Designing a minibinder for a Streptomyces STAS domain

Our target is a STAS domain-containing protein from Streptomyces: MHEYDGSPSTPPLGVLSCSRRGNAWVITLGGDLGPDAVAGVSQRLDDVLEGESRAIVMDTKSVTSADPAMLALLTRLQGEASLYVAAPSPPVRELLDTAGPGASVRTVTSLGEALDAIGAGSA

Our starting point is a minibinder of 66 residues: REREYERAARILERLIEENIRWLRENSLPIIIQNPEAAESIIAKKLRIIKYLYLEYLDMRRRIRRR

This is the structural model for those sequences.
Amino acid sequence: MHEYDGSPSTPPLGVLSCSRRGNAWVITLGGDLGPDAVAGVSQRLDDVLEGESRAIVMDTKSVTSADPAMLALLTRLQGEASLYVAAPSPPVRELLDTAGPGASVRTVTSLGEALDAIGAGSA
Amino acid sequence: REREYERAARILERLIEENIRWLRENSLPIIIQNPEAAESIIAKKLRIIKYLYLEYLDMRRRIRRR
Repeated sequence: MHEYDGSPSTPPLGVLSCSRRGNAWVITLGGDLGPDAVAGVSQRLDDVLEGESRAIVMDTKSVTSADPAMLALLTRLQGEASLYVAAPSPPVRELLDTAGPGASVRTVTSLGEALDAIGAGSA
Repeated sequence: REREYERAARILERLIEENIRWLRENSLPIIIQNPEAAESIIAKKLRIIKYLYLEYLDMRRRIRRR
């Protein structure tokens, strides 16, 4: 088992990796995030949120296409966890812009910045 | 977990309302200006509202499941 947390032997579509960093989960997404891929990501997140972690970093630098289903998932997650979207690729940025200012999804330019925000918030 | 689902549902509901309001205010002007572009823009907004609503319903189901 590589960087997976003991989930099914095949990772969900669109998930390149999923690893725990302190009290946070770092989920790396990639490729075409159509509705089926987003459903898989959502299932994975339900498992992650059963645990003790309340912070999620989604690294989206490798996402080549993002469906409105992904926006809905991100919007939901803001209520369930402390969410950061790291390194939004052009399709991800466009999706967030299309949703309008009320989406309020926190983005940072790199994974490192997201981890600093979560782990070094008081330092 | 029920409090988290309630918070998620409220966030989803607010964004749904915002996007519906956008459609009310902008659909006719866009259709008049450029009907071919309007179709694509309006369809995208409808897909956003659809998936927000599906997530909203899922959160509501989880609130009631206890």

The site is mostly helical. It centres on the target's stretch from P68 to E80, flanked by T98, A99 and the loop residues G102 and A103, with charges supplied by D46, R54, D67 and R76. The binder lays two helices across it. Each step makes several replacements in the best design so far, which we'll call the working design. Every structure, and every gain, loss or tie, is a computational estimate rather than a measurement.

1. S40→R/K44→T/K45→N, applied to the starting design, yields a far looser predicted binder. On the binder's second helix, K44 forms a salt bridge with target E94 and K45 hydrogen-bonds to the backbone of target T98, while S40 has no stable partner. The variant cannot be placed reliably, so we can only suspect that losing both lysines frees this edge.

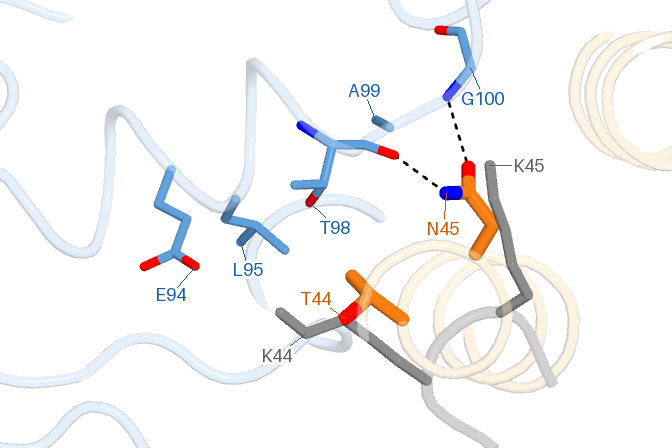
K45→N and K44→T near target E94 and T98, with old side chains gray, new ones orange and target residues blue. The close-ups each come from a single predicted structure, whose polar contacts are dashed; the discussion ignores those that don't recur across predictions.

2. What I11→L/W22→F/K45→N does to predicted binding is weaken it. Binder L11 rests on target Q78 as the isoleucine does, and position 22 stays off the interface. The shorter N45 only grazes target T98, so the lost hydrogen bond may contribute.

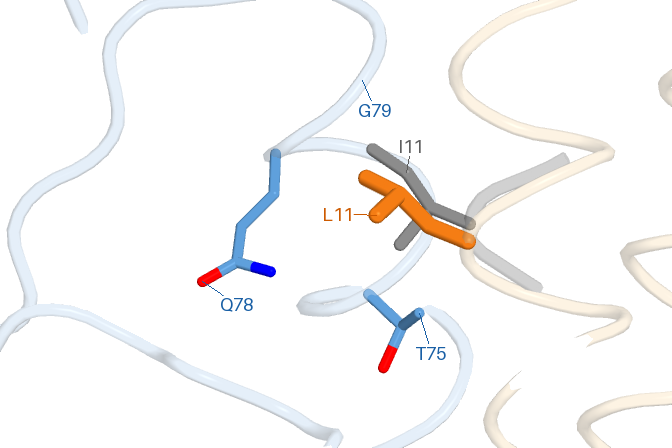
I11→L beside target T75, Q78 and G79.

3. For S40→R/I48→L/R66→A, we'd expect stronger binding than the working design's. Binder positions 40 and 66 make no lasting contact before or after. L48 keeps target P68 and L71 but trades T98 for A99, and binder A8 gains target G79. Leucine branches farther from the backbone and may fit this nonpolar patch better, though its effect isn't isolated. We carry all three replacements forward.

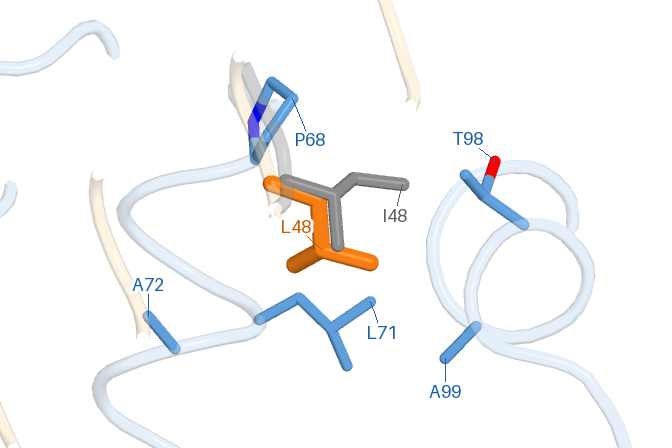
I48→L among target P68, L71, T98 and A99.

4. The predicted affinity of E18→R/R47→M/R62→I shows a steep decline from the working design. Binder E18 only brushes target G102, but R47 and R62 form salt bridges with target D67 and D46. No dependable complex emerges, plausibly because neutral side chains cannot replace those charge pairs.

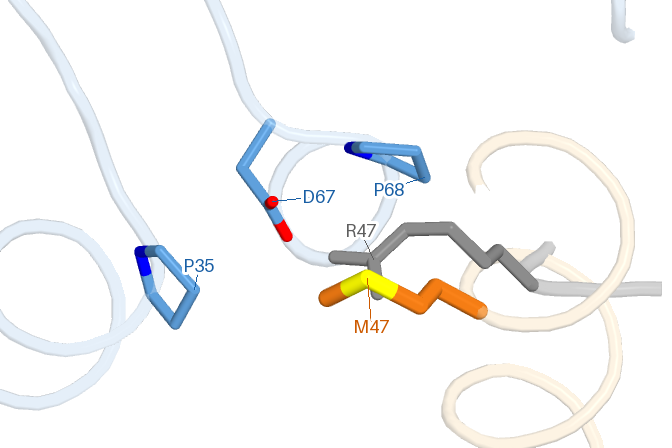
R47→M near target P35, D67 and P68.

5. Note that K45→R/L48→W/Y51→V greatly weakens computed affinity. In the working design, L48 sits against target P68, L71 and A99, Y51 covers P35 and A69, and K45 holds the T98 backbone. The variant's position is uncertain, but tryptophan may crowd the centre while valine falls short of the tyrosine's reach.

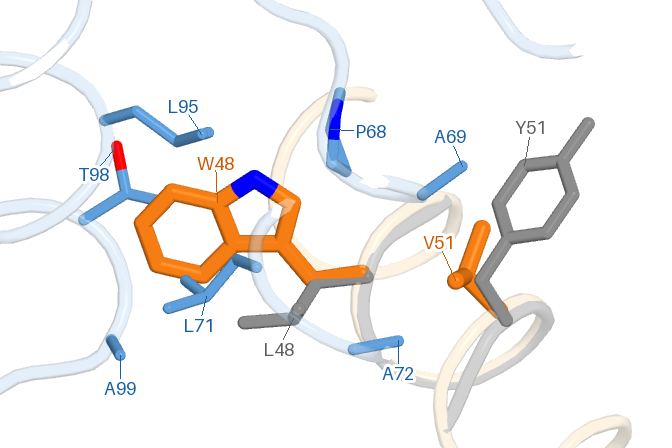
L48→W and Y51→V, laid onto the earlier design's pose, near target P68, A69 and L71.

6. The L15→N/Y51→L/E55→D variant is modelled as a much weaker binder than the working design. Binder L15 lies on target T75, G102 and A103, and E55 pairs with target R76. With no trustworthy new structure, we have three suspects: a polar group at 15, a missing ring at 51 and a shorter acid at 55.

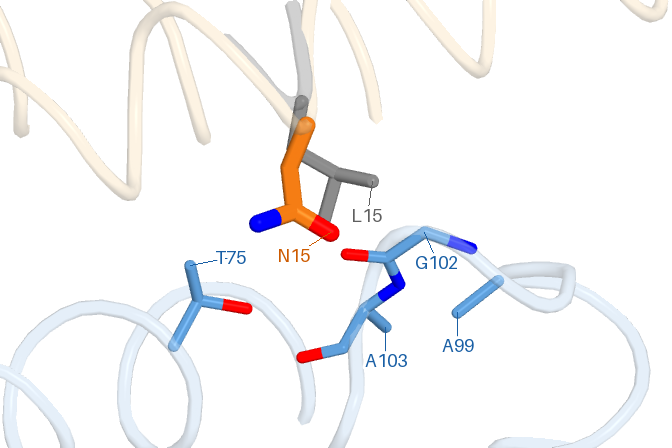
L15→N beside target T75, G102 and A103.

7. N19→Q/K44→T/D58→L, applied to the working design, yields a tighter predicted binder. Binder N19 only skims target T98 and A99, whereas glutamine, one carbon longer, hydrogen-bonds to the A99 backbone. T44 gives up the salt bridge to target E94, and position 58 stays at the fringe of target R76. Elsewhere, binder M59 gains target E80, while R1 loses its hydrogen bond to target L49. Glutamine's reach may help, but the credit is shared, and all three replacements go forward.

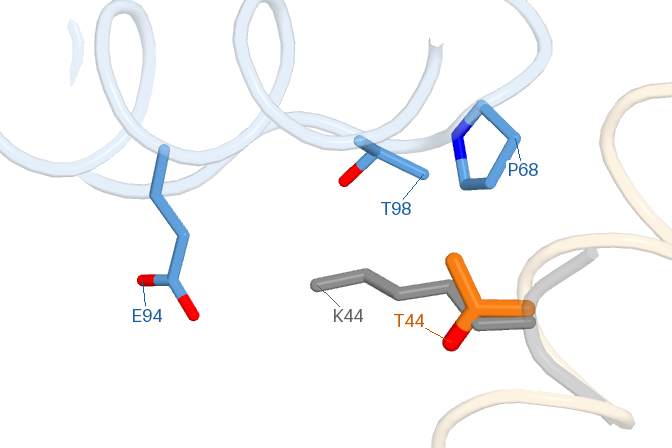
K44→T near target P68, E94 and T98.

8. What E18→S/W22→F/K45→N does to modelled binding is reduce it. S18 loses a faint contact, F22 meets target G100 and P101, and N45 keeps the bond to target T98. Nearby, binder R40 gains a salt bridge to target E94. However, binder I11, E55 and M59 lose their packing against target Q78, R76 and E80, suggesting that one end engages at the other's expense.

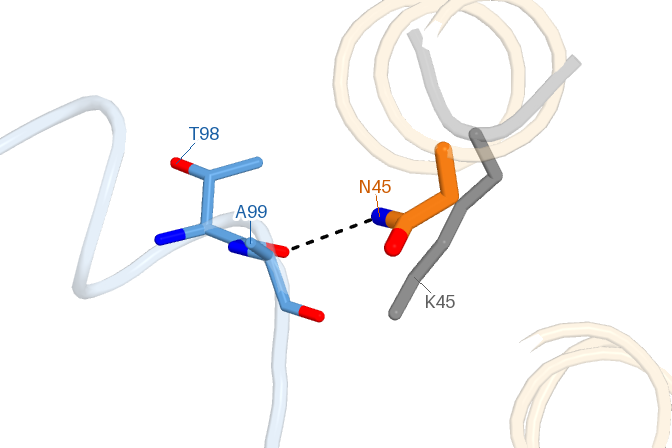
K45→N beside target T98 and A99.

9. For L12→V/Q19→E/T44→S, we'd expect binding far weaker than the working design's. No convincing placement is found, so we reason from the old contacts. Valine may be too short to span target T75 and R76 as L12 does, and glutamate's side chain cannot donate a hydrogen bond to the target's A99 backbone. T44 has little contact to lose.

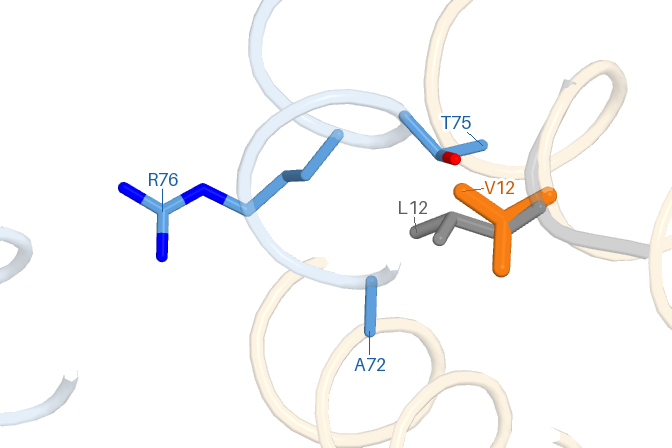
L12→V, laid onto the earlier design's pose, near target A72, T75 and R76.

10. With E4→F/Y5→T/E18→R, computed affinity declines from the working design. F4 leans on target R54 and E80 but forfeits the R54 salt bridge, and T5 loses the tyrosine's contact with E80. R18 settles against target G102, while binder R7 moves its hydrogen bond from target G79 to Q78. The new packing apparently doesn't repay the losses.

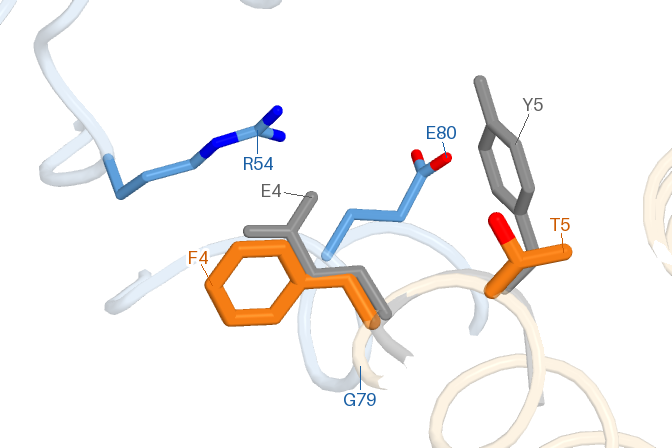
E4→F and Y5→T near target R54, G79 and E80.

11. Note that A8→T/L48→I/Y51→H sharply lowers predicted affinity. T8 adds a hydrogen bond to the target's G79 backbone, but I48 lets go of target A99, and H51 exchanges target P35 for P68. Binder R7, I11 and L12 also lose packing, perhaps because the bulkier threonine displaces the first helix.

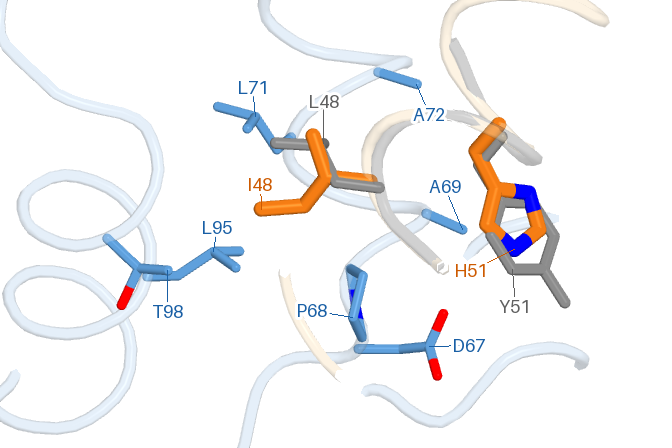
L48→I and Y51→H beside target P68, A69 and L71.

12. The L12→Q/T44→W/L58→W variant is predicted to bind far more weakly than the working design. W44 spreads over target P68, L95, T98 and A99, and W58 lies against target R76. Q12 swaps nonpolar packing for a hydrogen bond to target T75, while binder R7, A8 and I11 shed contacts. Extra surface on the second helix seems unable to compensate for a poorly seated first.

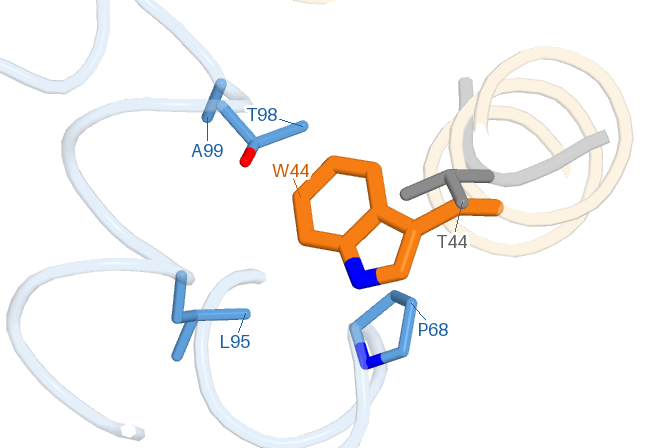
T44→W among target P68, L95, T98 and A99.

13. Applying I11→L/P29→K/K45→N yields a looser computed binder. K29, like the proline, has no stable partner. N45 hydrogen-bonds to the backbones of target T98 and G100, and binder Q19 gains contacts along that loop. Yet L11 now only grazes target Q78, and binder R7, A8 and L15 lose packing, which may outweigh those gains.

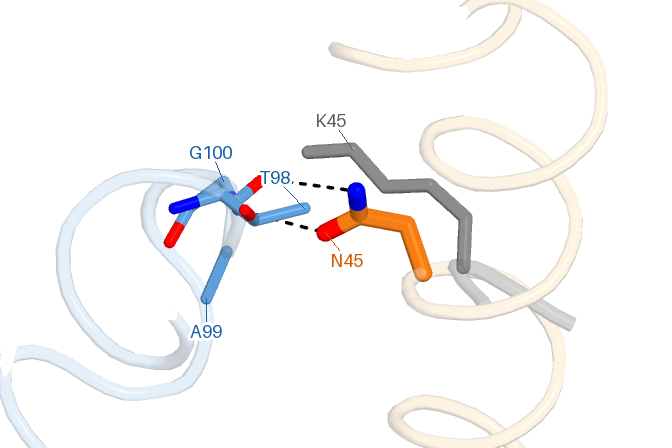
K45→N near target T98, A99 and G100.

14. What E4→K/L12→V/R62→A does to expected binding is weaken it greatly. The salt bridges to target R54 and D46 both disappear, leaving K4 against target E80 and A62 without a partner. V12 keeps target T75 but no longer reaches R76. Lost charge pairing and thinner packing could both matter.

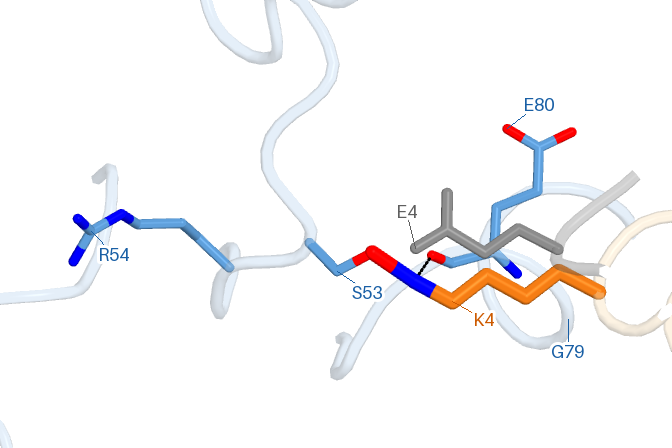
E4→K beside target R54 and E80.

15. For L12→R/L15→F/R62→V, we'd expect much weaker binding than the working design's. The complex is too uncertain to read. R12 would bring positive charge beside target R76, F15 might crowd the leucine's place by target T75 and A103, and V62 cannot pair with target D46.

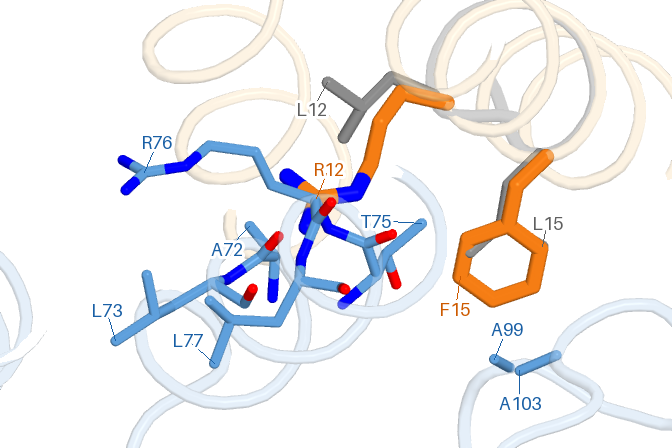
L15→F and L12→R, laid onto the earlier design's pose, near target T75, R76 and A103.

16. For L12→M/K45→Q/E55→W, modelled affinity falls far below the working design's. Binder L12 and E55 both lie against target R76, and K45 bonds to target T98. No reliable arrangement appears, possibly because tryptophan removes the R76 salt bridge and adds bulk, though the two milder replacements may contribute.

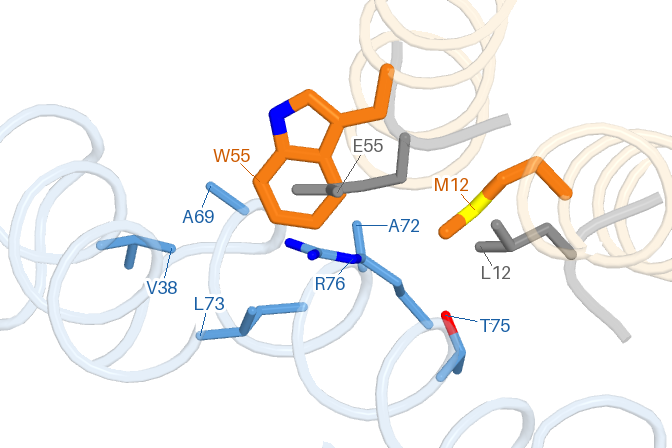
E55→W and L12→M around target A72, T75 and R76.

17. Note that S27→A/T44→I/L52→S leaves predicted affinity about as it is. Binder position 27 stays off the interface. S52 loses most of leucine's contact with target A72 and T75, but I44 and I41 now meet target T98, and L48 reaches A72. These changes may offset one another, and we keep the working design.

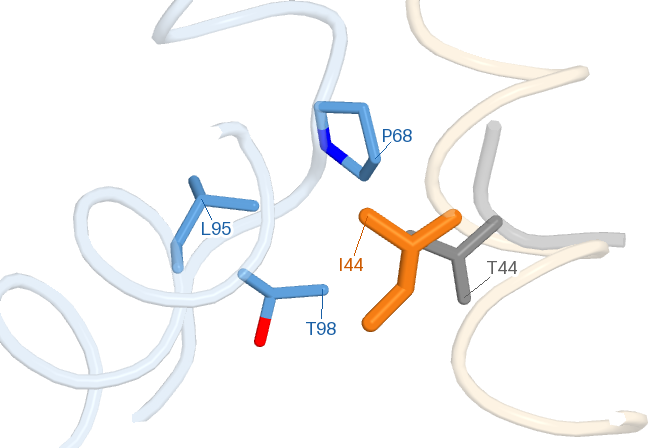
T44→I near target P68, L95 and T98.

18. The I11→N/L12→Q/Y51→M variant is computed to be a far weaker binder than the working design. Binder I11 and L12 cover target Q78, T75 and R76, and Y51 covers P35 and A69. We have no dependable view of the new contacts, but polar amides and the missing ring probably erode packing on both helices.

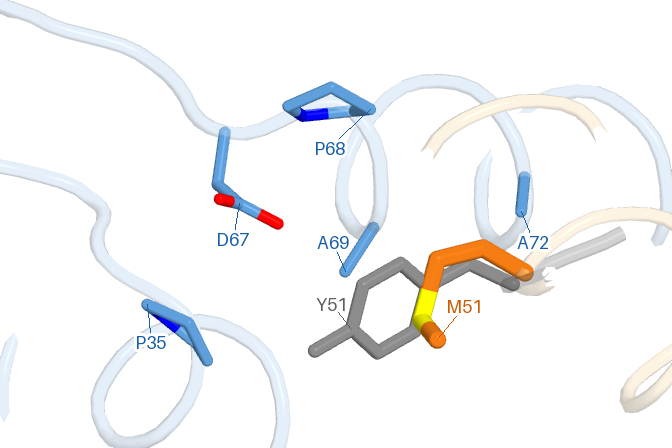
Y51→M beside target P35, P68 and A69.

The best design overall comes from step 7 and carries N19→Q/S40→R/K44→T/I48→L/D58→L/R66→A: REREYERAARILERLIEEQIRWLRENSLPIIIQNPEAAERIIATKLRLIKYLYLEYLLMRRRIRRA

It is predicted to bind far better than the starting design, and its interface is modelled with confidence.

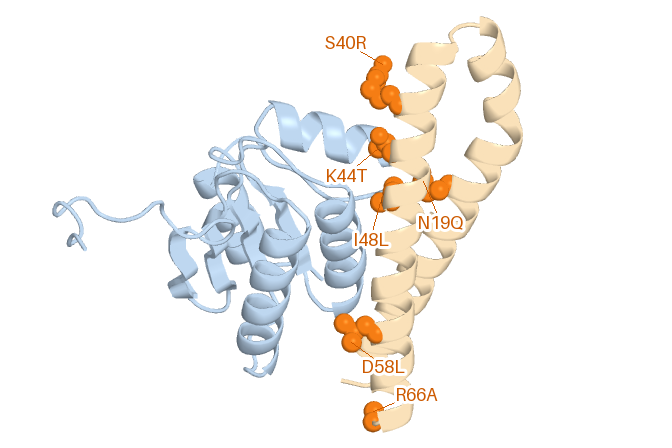
The final complex, with the target pale blue, the binder pale orange and side chains that differ from the start as orange spheres.

So what does this target want? Since replacements always come in groups, our reading of each position is an inference. The predictions favor a nonpolar centre of moderate size: binder L12 and L15 around target T75, I11 on Q78, L48 on P68, L71 and A99, and the Y51 ring over P35 and A69. They favor hydrogen-bond donors with reach, binder Q19 and K45, for the target's A99 and T98 backbone. They also favor complementary charges, with binder E4 and E55 facing target R54 and R76, and binder R47 and R62 facing target D67 and D46.

Binder positions 44 and 52 look more forgiving. The predictions argue against variants that replace L12 or Y51, put a large ring at 48, remove those charge pairs, or gain contacts near target T98 while loosening the binder's first helix.